Interface chemistry of a nanobody designed against acylphosphatase

A binder to this site on a Eubacteriales acylphosphatase had to solve two chemical problems at once: covering exposed hydrophobic side chains on a largely helical surface, and accommodating the charged and polar groups around them. Burying the former is generally favorable, whereas the latter need partners to replace the water they lose.

Target sequence: MRFHIIFSGRVQRVGFRLEIEQLALRLKLTGWIKNLEDGNVEMEIQGMKNKIDFLLEFMNSLRRIKINHMQKDIRSVLNQEQEFKII

Starting nanobody sequence: QVQLQESGGGLVQAGGSLRLSCAASGNIYSNPIMGWYRQAPGKERELVAGILSDGTAFYADSVKGRFTISRDNAKNTVYLQMNSLKPEDTAVYYCAVIQDDPRNPYYSYTYWGQGTQVTVSS

Structure prediction before any mutation:
Amino acid sequence: MRFHIIFSGRVQRVGFRLEIEQLALRLKLTGWIKNLEDGNVEMEIQGMKNKIDFLLEFMNSLRRIKINHMQKDIRSVLNQEQEFKII
Amino acid sequence: QVQLQESGGGLVQAGGSLRLSCAASGNIYSNPIMGWYRQAPGKERELVAGILSDGTAFYADSVKGRFTISRDNAKNTVYLQMNSLKPEDTAVYYCAVIQDDPRNPYYSYTYWGQGTQVTVSS
């Protein structure tokens, strides 16, 4: 599965993108993550749903990070994507 | 195809310690993610700790510094050492295993234990 996610809350300048990148690589998830100018974070993430769910549950467990809202939408799988990047 | 058996729960006073164990049996492949989740009454299940096959551990901030996850790959067993327990740690604790199908890398399975009750009295 592939999801497009907009995170709102205390999600910039708290190590959010770095934590996601490290965990995504270890879970063999692919995609990208970036800060938006409005203070939100945008991500596309692809792989097995239960591994994506594990990643999101872990991020919700970190006190420095506060996810107030998560707008999640399904996207088409990109068959040749092989990495997870901070962009 | 994977059976999970938790043990080590019980009743303990605040400040006390417990050690949970979860033995996995059946078709275990070389790179499962193992973890502990908990669910208190009326709350959603939440991640407590996870551990990768190489020993890399992840902790919820609510337990960091108090709980230690470890695994014995030869026994397919994961442990949770819980120290300095608080009443808010009261929950049913579930062992989980996430592993890929070695014949079809597009499939991944999550297996859950039956849960073990941990009750921390004030």
């Amino acid at each position: 599965m592939r999801f497009h996610i907009i995170f709102s809350g205390r999600v910039q300048r708290v190590g959010f993108r770095l934590e996601i990148e490290q965990l995504a690589l270890r879970l063999k998830l692919t995609g990208w993550i970036k800060n938006l100018e409005d203070g939100n974070v945008e991500m596309e993430i692809q792989g097995m749903k239960n591994k994506i769910d594990f990643l999101l549950e872990f991020m919700n467990s970190l006190r420095r990070i506060k996810i107030n809202h998560m707008q999640k939408d399904i996207r088409s799988v990109l068959n040749q994507e092989q990495e997870f990047k901070i962009i | 195809q994977v059976q999970l058996q938790e043990s080590g729960g019980g009743l303990v006073q605040a400040g006390g310690s417990l050690r949970l164990s979860c033995a996995a049996s059946g078709n275990i492949y070389s790179n499962p993610i193992m973890g502990w989740y908990r669910q208190a009454p009326g709350k959603e299940r939440e991640l407590v700790a996870g551990i990768l096959s190489d020993g890399t551990a992840f902790y919820a901030d609510s337990v960091k510094g108090r709980f230690t996850i470890s695994r014995d790959n030869a026994k397919n067993t994961v442990y949770l050492q819980m120290n300095s327990l608080k009443p808010e740690d009261t929950a049913v604790y579930y062992c989980a295993v996430i592993q890929d199908d070695p014949r079809n890398p597009y499939y991944s399975y999550t297996y859950w234990g039956q849960g073990t009750q941990v009750t921390v009295s004030s």

Residues are numbered sequentially along each chain, not by an antibody scheme. All structures and outcomes here were computed, and none was checked by experiment.

Initially, the binder's Ile33, Leu47 and Phe58 covered a patch formed by the target's Leu23, Phe54 and Phe58. The binder's CDR2 met the target's Arg26, and its CDR3 lay along the target's Met48, Asn50 and Lys51. Each mutant was made from, and compared with, the working design, meaning the best design up to that point.

1. I33F, in CDR1, produced much looser predicted binding than the working design. The binder's Ile33 had rested against the target's Phe54, but with phenylalanine no reliable complex emerged. The ring probably needed more room than the branched aliphatic chain, and Ile33 was kept.

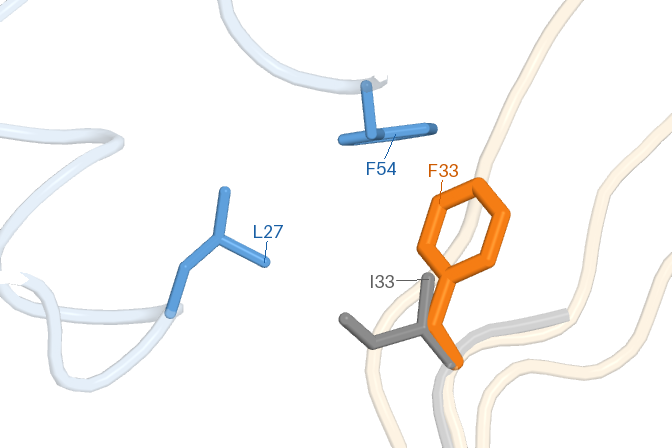
I33F overlaid on the earlier pose near the target's Leu27 and Phe54, with the old side chain gray, the new one orange and target residues blue. In every panel, a dashed line is a polar contact in that particular model; the text counts only contacts that most of the models share.

2. With D100F present in CDR3, the binder's predicted hold on the target loosened. Asp100 had formed a salt bridge with the target's Lys51, whereas Phe100 lay against the target's Met48. The new hydrophobic contact apparently did not repay the lost charge pair, so the aspartate stayed.

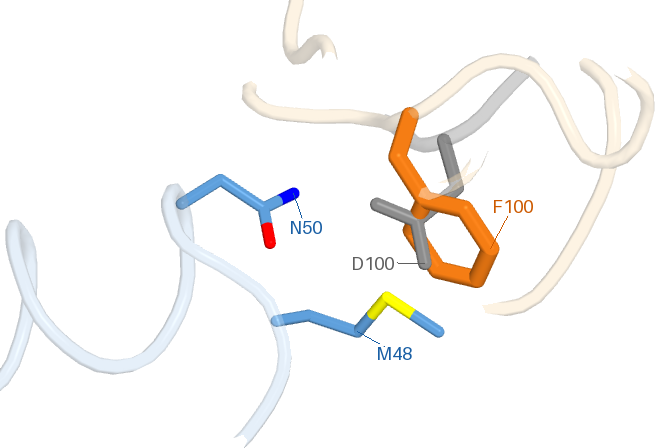
D100F near the target's Met48 and Asn50, with the old binder overlaid on the new pose.

3. When N31T in CDR1 and T110D in CDR3 were made together, predicted binding fell sharply. The binder's Asn31 had no persistent partner, while its Thr110 hydrogen-bonded to the target's Asn50. The mutant could not be docked with confidence. Disturbing that bond was a plausible cause, but the mutations were not separated, and both were dropped.

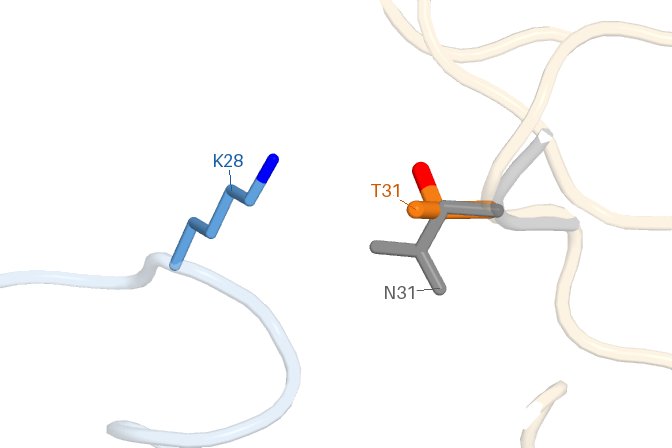
N31T overlaid on the earlier pose near the target's Lys28.

4. D54S, in CDR2, gave far weaker modelled binding. The binder's Asp54 had paired with the target's Arg26, and without it the binding geometry became uncertain. Serine is short and neutral, and presumably could not replace a carboxylate facing a guanidinium group. Asp54 was retained.

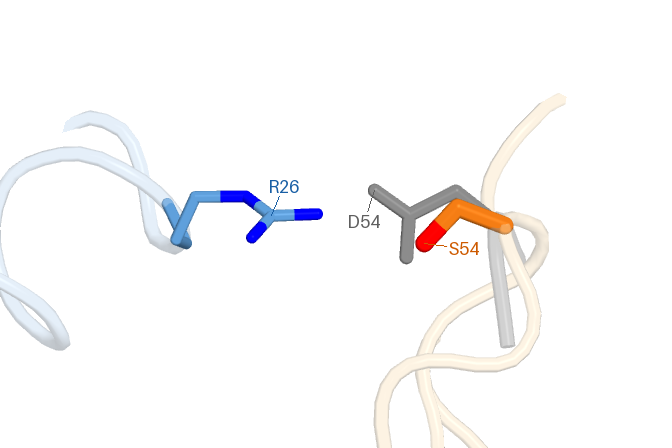
D54S overlaid on the earlier pose beside the target's Arg26.

5. With Y107S in CDR3, the binder's expected grip held about steady. Tyr107 had only grazed the target's Met48, and Ser107 only grazed the target's Lys49. The ring thus seemed to contribute little, but removing it offered no advantage, and the working design stood.

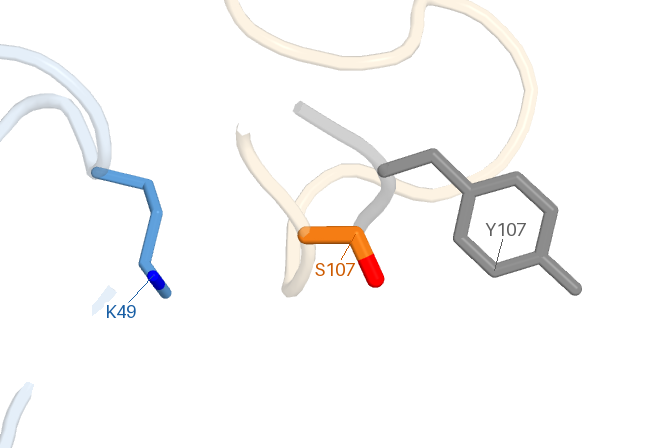
Y107S near the target's Lys49, with the old binder overlaid on the new pose.

6. On making D100W and S108L in CDR3, predicted binding went down steeply. The binder's Asp100 had bridged to the target's Lys51, and its Ser108 had touched the target's Met48. No dependable pose remained. Losing the charge pair was a likely factor, as in mutant 2, though the leucine's share was unknown. Neither mutation was kept.

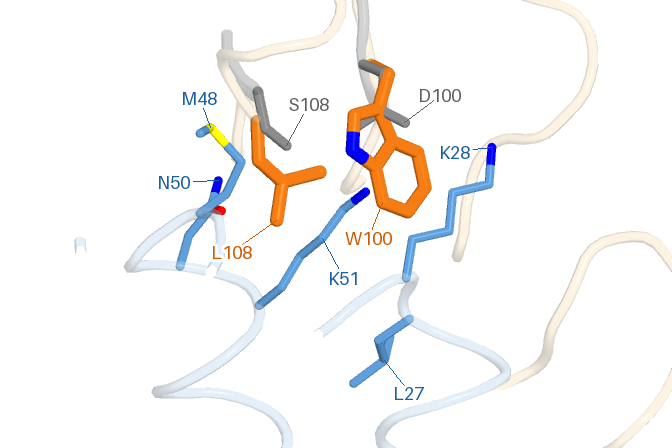
D100W and S108L overlaid on the earlier pose near the target's Met48, Asn50 and Lys51.

7. I33W produced much looser predicted binding than the working design. The binder's CDR1 contact with the target's Phe54 gave way to an uncertain complex, as it had with phenylalanine. Two aromatic substitutions now suggested that this space suited a compact side chain, and isoleucine remained.

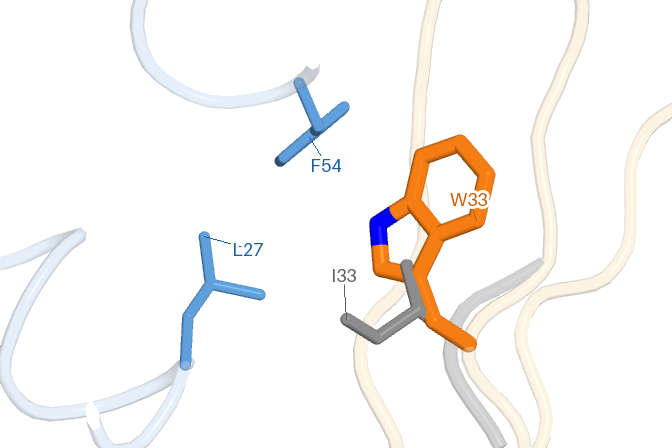
I33W beside the target's Leu27 and Phe54.

8. Given Y59F in CDR2, the binder's modelled hold was essentially unchanged. Either ring merely brushed the target's Phe58, Ser61 and Leu62. The hydroxyl appeared to have no important role at this peripheral position, and the mutation was not adopted.

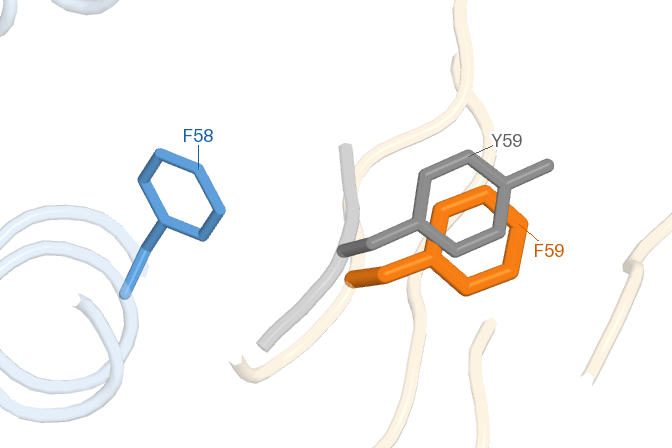
Y59F near the target's Phe58.

9. When F58Y was made in the binder's CDR2, predicted binding went up. Tyrosine preserved the packing against the target's Leu23 and Phe58 and added a hydrogen bond to the target's Arg26. Elsewhere, the binder's Tyr37 settled against the target's Glu57, and its Ser108 gained hydrogen bonds to the target's Asn50. The benefit may have come from the hydroxyl or from these wider adjustments. This mutant became the working design.

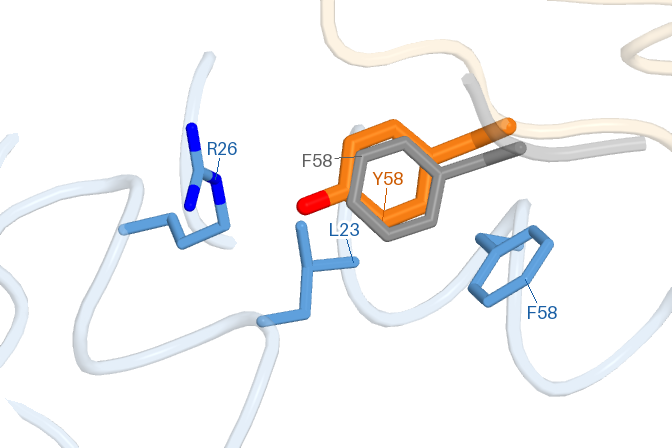
F58Y among the target's Leu23, Arg26 and Phe58.

10. L52F with Y58E, both in CDR2, yielded looser computed binding. The binder's Phe52 extended the old leucine's contact with the target's Arg26 to Leu23 and Leu27. Glu58, however, kept only the contact with the target's Phe58, losing those with Leu23 and Arg26, and the binder's Leu47 left the target's Glu57. A carboxylate on the hydrophobic patch may have outweighed the added packing. The pair was discarded.

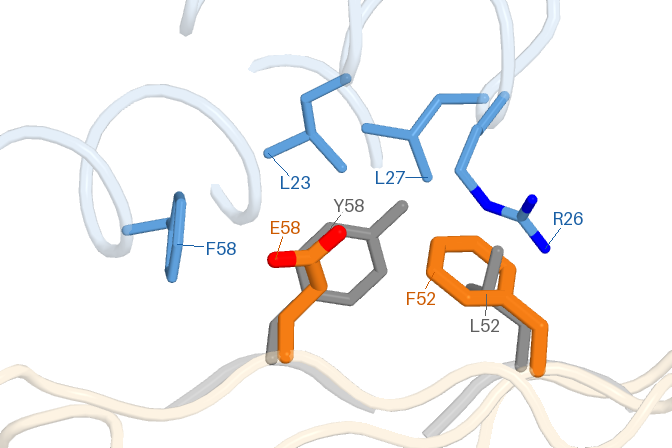
L52F and Y58E among the target's Leu23, Arg26, Leu27 and Phe58.

11. With D54Q in CDR2, the predicted hold loosened greatly. The salt bridge to the target's Arg26 dwindled to a glancing contact, and new packing between the binder's Ile33 and the target's Leu27 did not make up for it. Glutamine can hydrogen-bond but is neutral, which again pointed to a need for charge. Asp54 stayed.

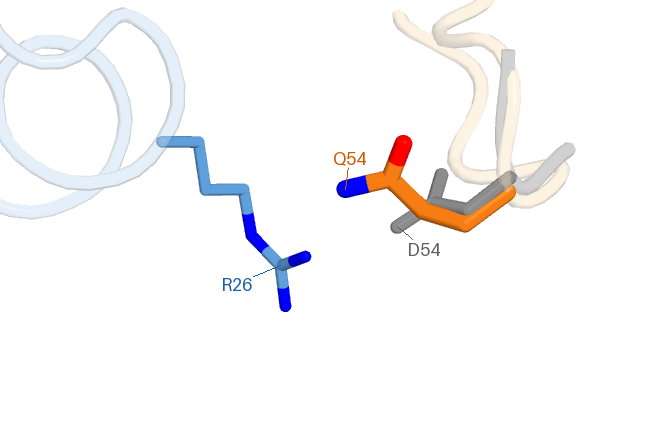
D54Q beside the target's Arg26.

12. When G50L in CDR2 and S108D in CDR3 were combined, expected binding dropped sharply. The binder's Gly50 had lain just within reach of the target's Phe54, while its Ser108 touched the target's Met48 and hydrogen-bonded to Asn50. The mutant had no trustworthy pose. Either added bulk or added charge could have been responsible, and the pair was set aside.

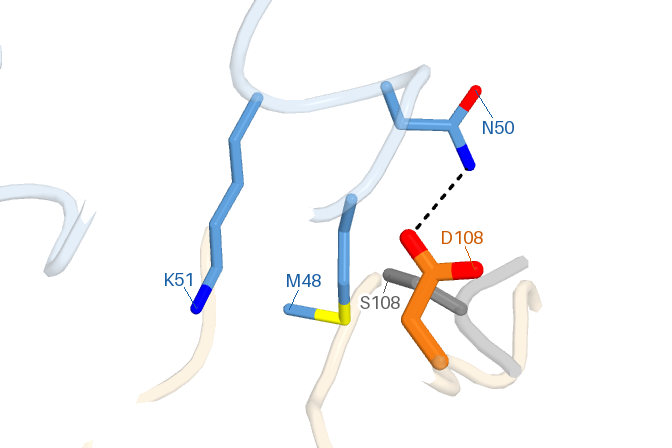
S108D near the target's Met48, Asn50 and Lys51.

13. Y58W, in the binder's CDR2, produced far looser predicted binding. The indole touched the target's Leu23, Arg26, Phe54 and Phe58, but the hydrogen bond to Arg26 vanished, as did the packing of the binder's Leu47 on the target's Glu57. Despite its broader contact, so large a ring may have wedged the surfaces apart. Tyrosine was kept.

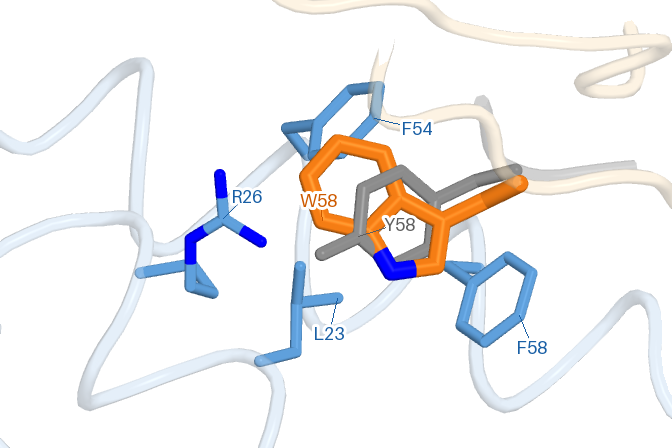
Y58W among the target's Leu23, Arg26, Phe54 and Phe58.

14. With Y58E alone, the binder's modelled grip slackened severely. Tyrosine's contacts with the target's Leu23, Arg26 and Phe58 were replaced by no well-defined arrangement, consistent with the cost of burying a charge on a hydrophobic patch. The milder loss in mutant 10 suggested that Phe52 had partly compensated there. The working design was unchanged.

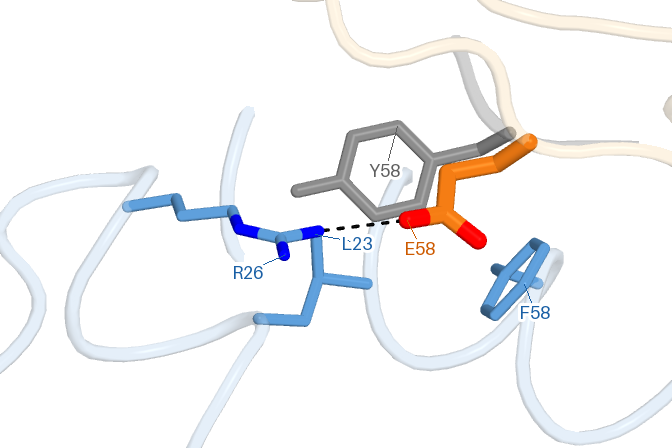
Y58E near the target's Leu23, Arg26 and Phe58.

15. When S108D was made alone in CDR3, predicted binding rose. Aspartate kept serine's contacts with the target's Met48 and Asn50, added hydrogen bonds to the target's backbone at Lys49, Asn50 and Lys51, and formed a salt bridge with Lys51. Such an arrangement resembles the capping of a helix's first turn, where free amide groups welcome a carboxylate. The binder's Ile98 also packed against the target's Asn50, while its Leu52 left the target's Arg26. S108D entered the working design, and the result implicated G50L in the loss seen with mutant 12.

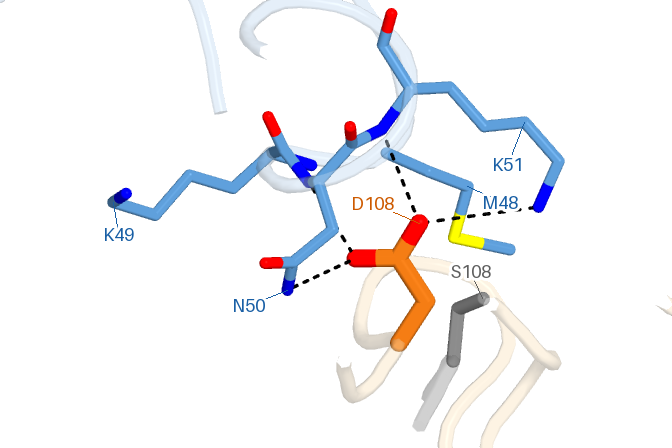
S108D beside the target's Met48, Lys49, Asn50 and Lys51.

16. D54Y, in CDR2, gave much weaker predicted binding than the working design. Tyrosine found no lasting partner in place of the salt bridge to the target's Arg26, and the binder's Ile33 lost a contact with the target's Lys51. An aromatic ring can stack on arginine, but this one did not appear to. Aspartate was again retained.

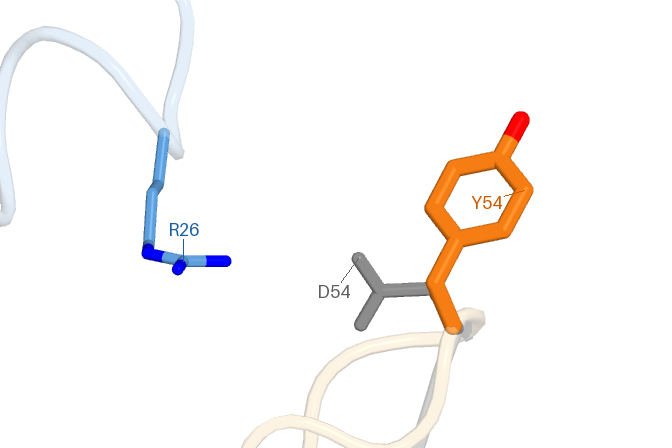
D54Y near the target's Arg26.

17. With D108E in CDR3, the binder's computed hold loosened greatly. Glutamate merely lay against the target's Lys49, forfeiting the Met48 contact, the hydrogen-bond network and the Lys51 salt bridge. Since the charge was the same, the extra methylene had probably carried the carboxylate out of register. Asp108 stayed.

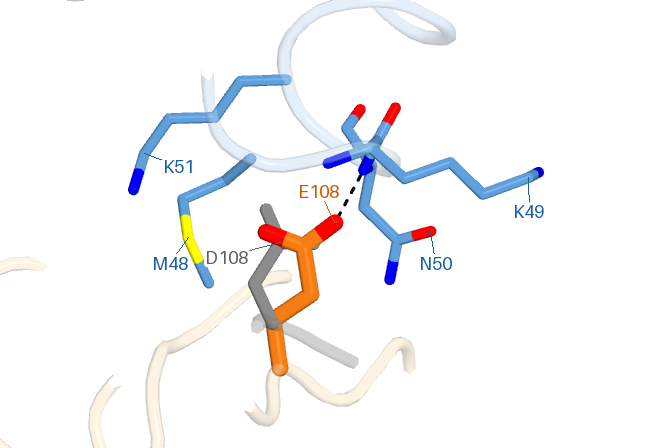
D108E beside the target's Met48, Lys49, Asn50 and Lys51.

18. On making Y58N in the binder's CDR2, predicted binding fell steeply. In the current working design, Tyr58 covered the target's Leu23 and Phe58, though it no longer showed the hydrogen bond to Arg26. Asparagine left the complex poorly defined, suggesting that even a neutral polar side chain could not replace the hydrophobic cover. It was not adopted.

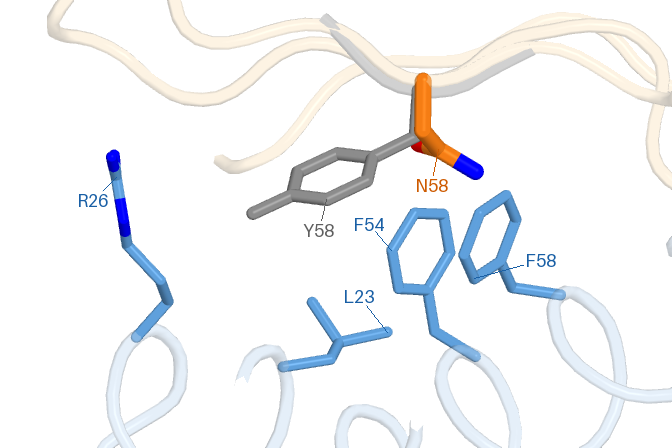
Y58N overlaid on the earlier pose near the target's Leu23, Arg26, Phe54 and Phe58.

19. Y58L in CDR2 with P102Y in CDR3 produced tighter predicted binding. The binder's Leu58 kept the contacts with the target's Leu23 and Phe58 and reached the target's Phe54, while its Leu52 gained packing on the target's Arg26 and Phe54. Neither proline nor tyrosine at position 102 touched the target consistently. The contacts pointed to a better fit by leucine, but an indirect effect of Tyr102 could not be excluded. Both mutations were carried forward.

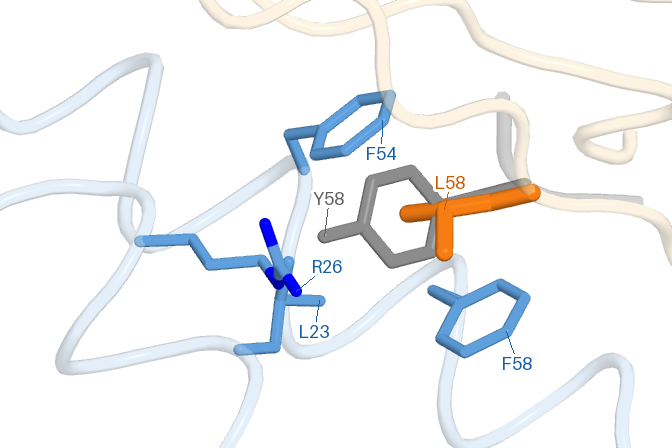
Y58L among the target's Leu23, Arg26, Phe54 and Phe58.

Mutant 19 was the best design overall. It differed from the start by F58L, P102Y and S108D, had a confidently modelled interface, and was predicted to bind far better.

Final nanobody sequence: QVQLQESGGGLVQAGGSLRLSCAASGNIYSNPIMGWYRQAPGKERELVAGILSDGTALYADSVKGRFTISRDNAKNTVYLQMNSLKPEDTAVYYCAVIQDDYRNPYYDYTYWGQGTQVTVSS

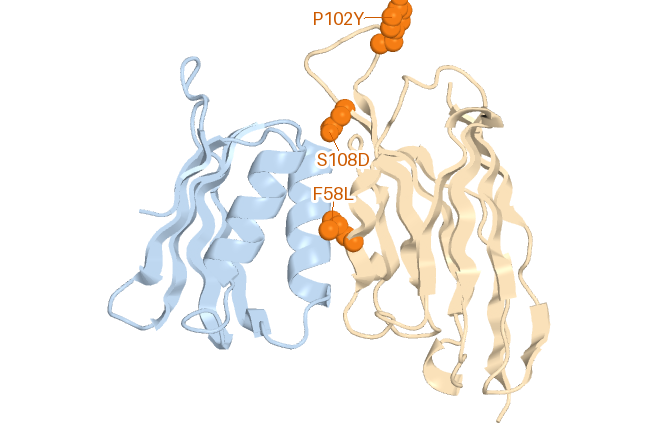
The final complex, with the target pale blue, the binder pale orange and side chains that differ from the start as orange spheres.

The predictions favored a closely fitted hydrophobic center flanked by well-placed carboxylates. The target's Leu23, Phe54 and Phe58 were covered by the binder's Ile33, Leu47, Leu52 and Leu58. Position 33 preferred isoleucine to aromatic rings, and position 58 accepted leucine, phenylalanine or tyrosine. At the flanks, the target's Arg26 called for the binder's Asp54, and its Lys51 for Asp100 and Asp108, the last also engaging the target's backbone. The binder's Tyr37, Thr56, Asp61 and Thr110 supplied hydrogen bonds to the target's Glu57, Arg26, Ser61 and Arg63, and Asn50, respectively, although none was varied alone. The single substitutions at binder positions 59 and 107 mattered little. The models disfavored neutralizing Asp54 or Asp100, lengthening Asp108, placing tryptophan, glutamate or asparagine at position 58, and adding bulk at position 33 or, by inference, at Gly50.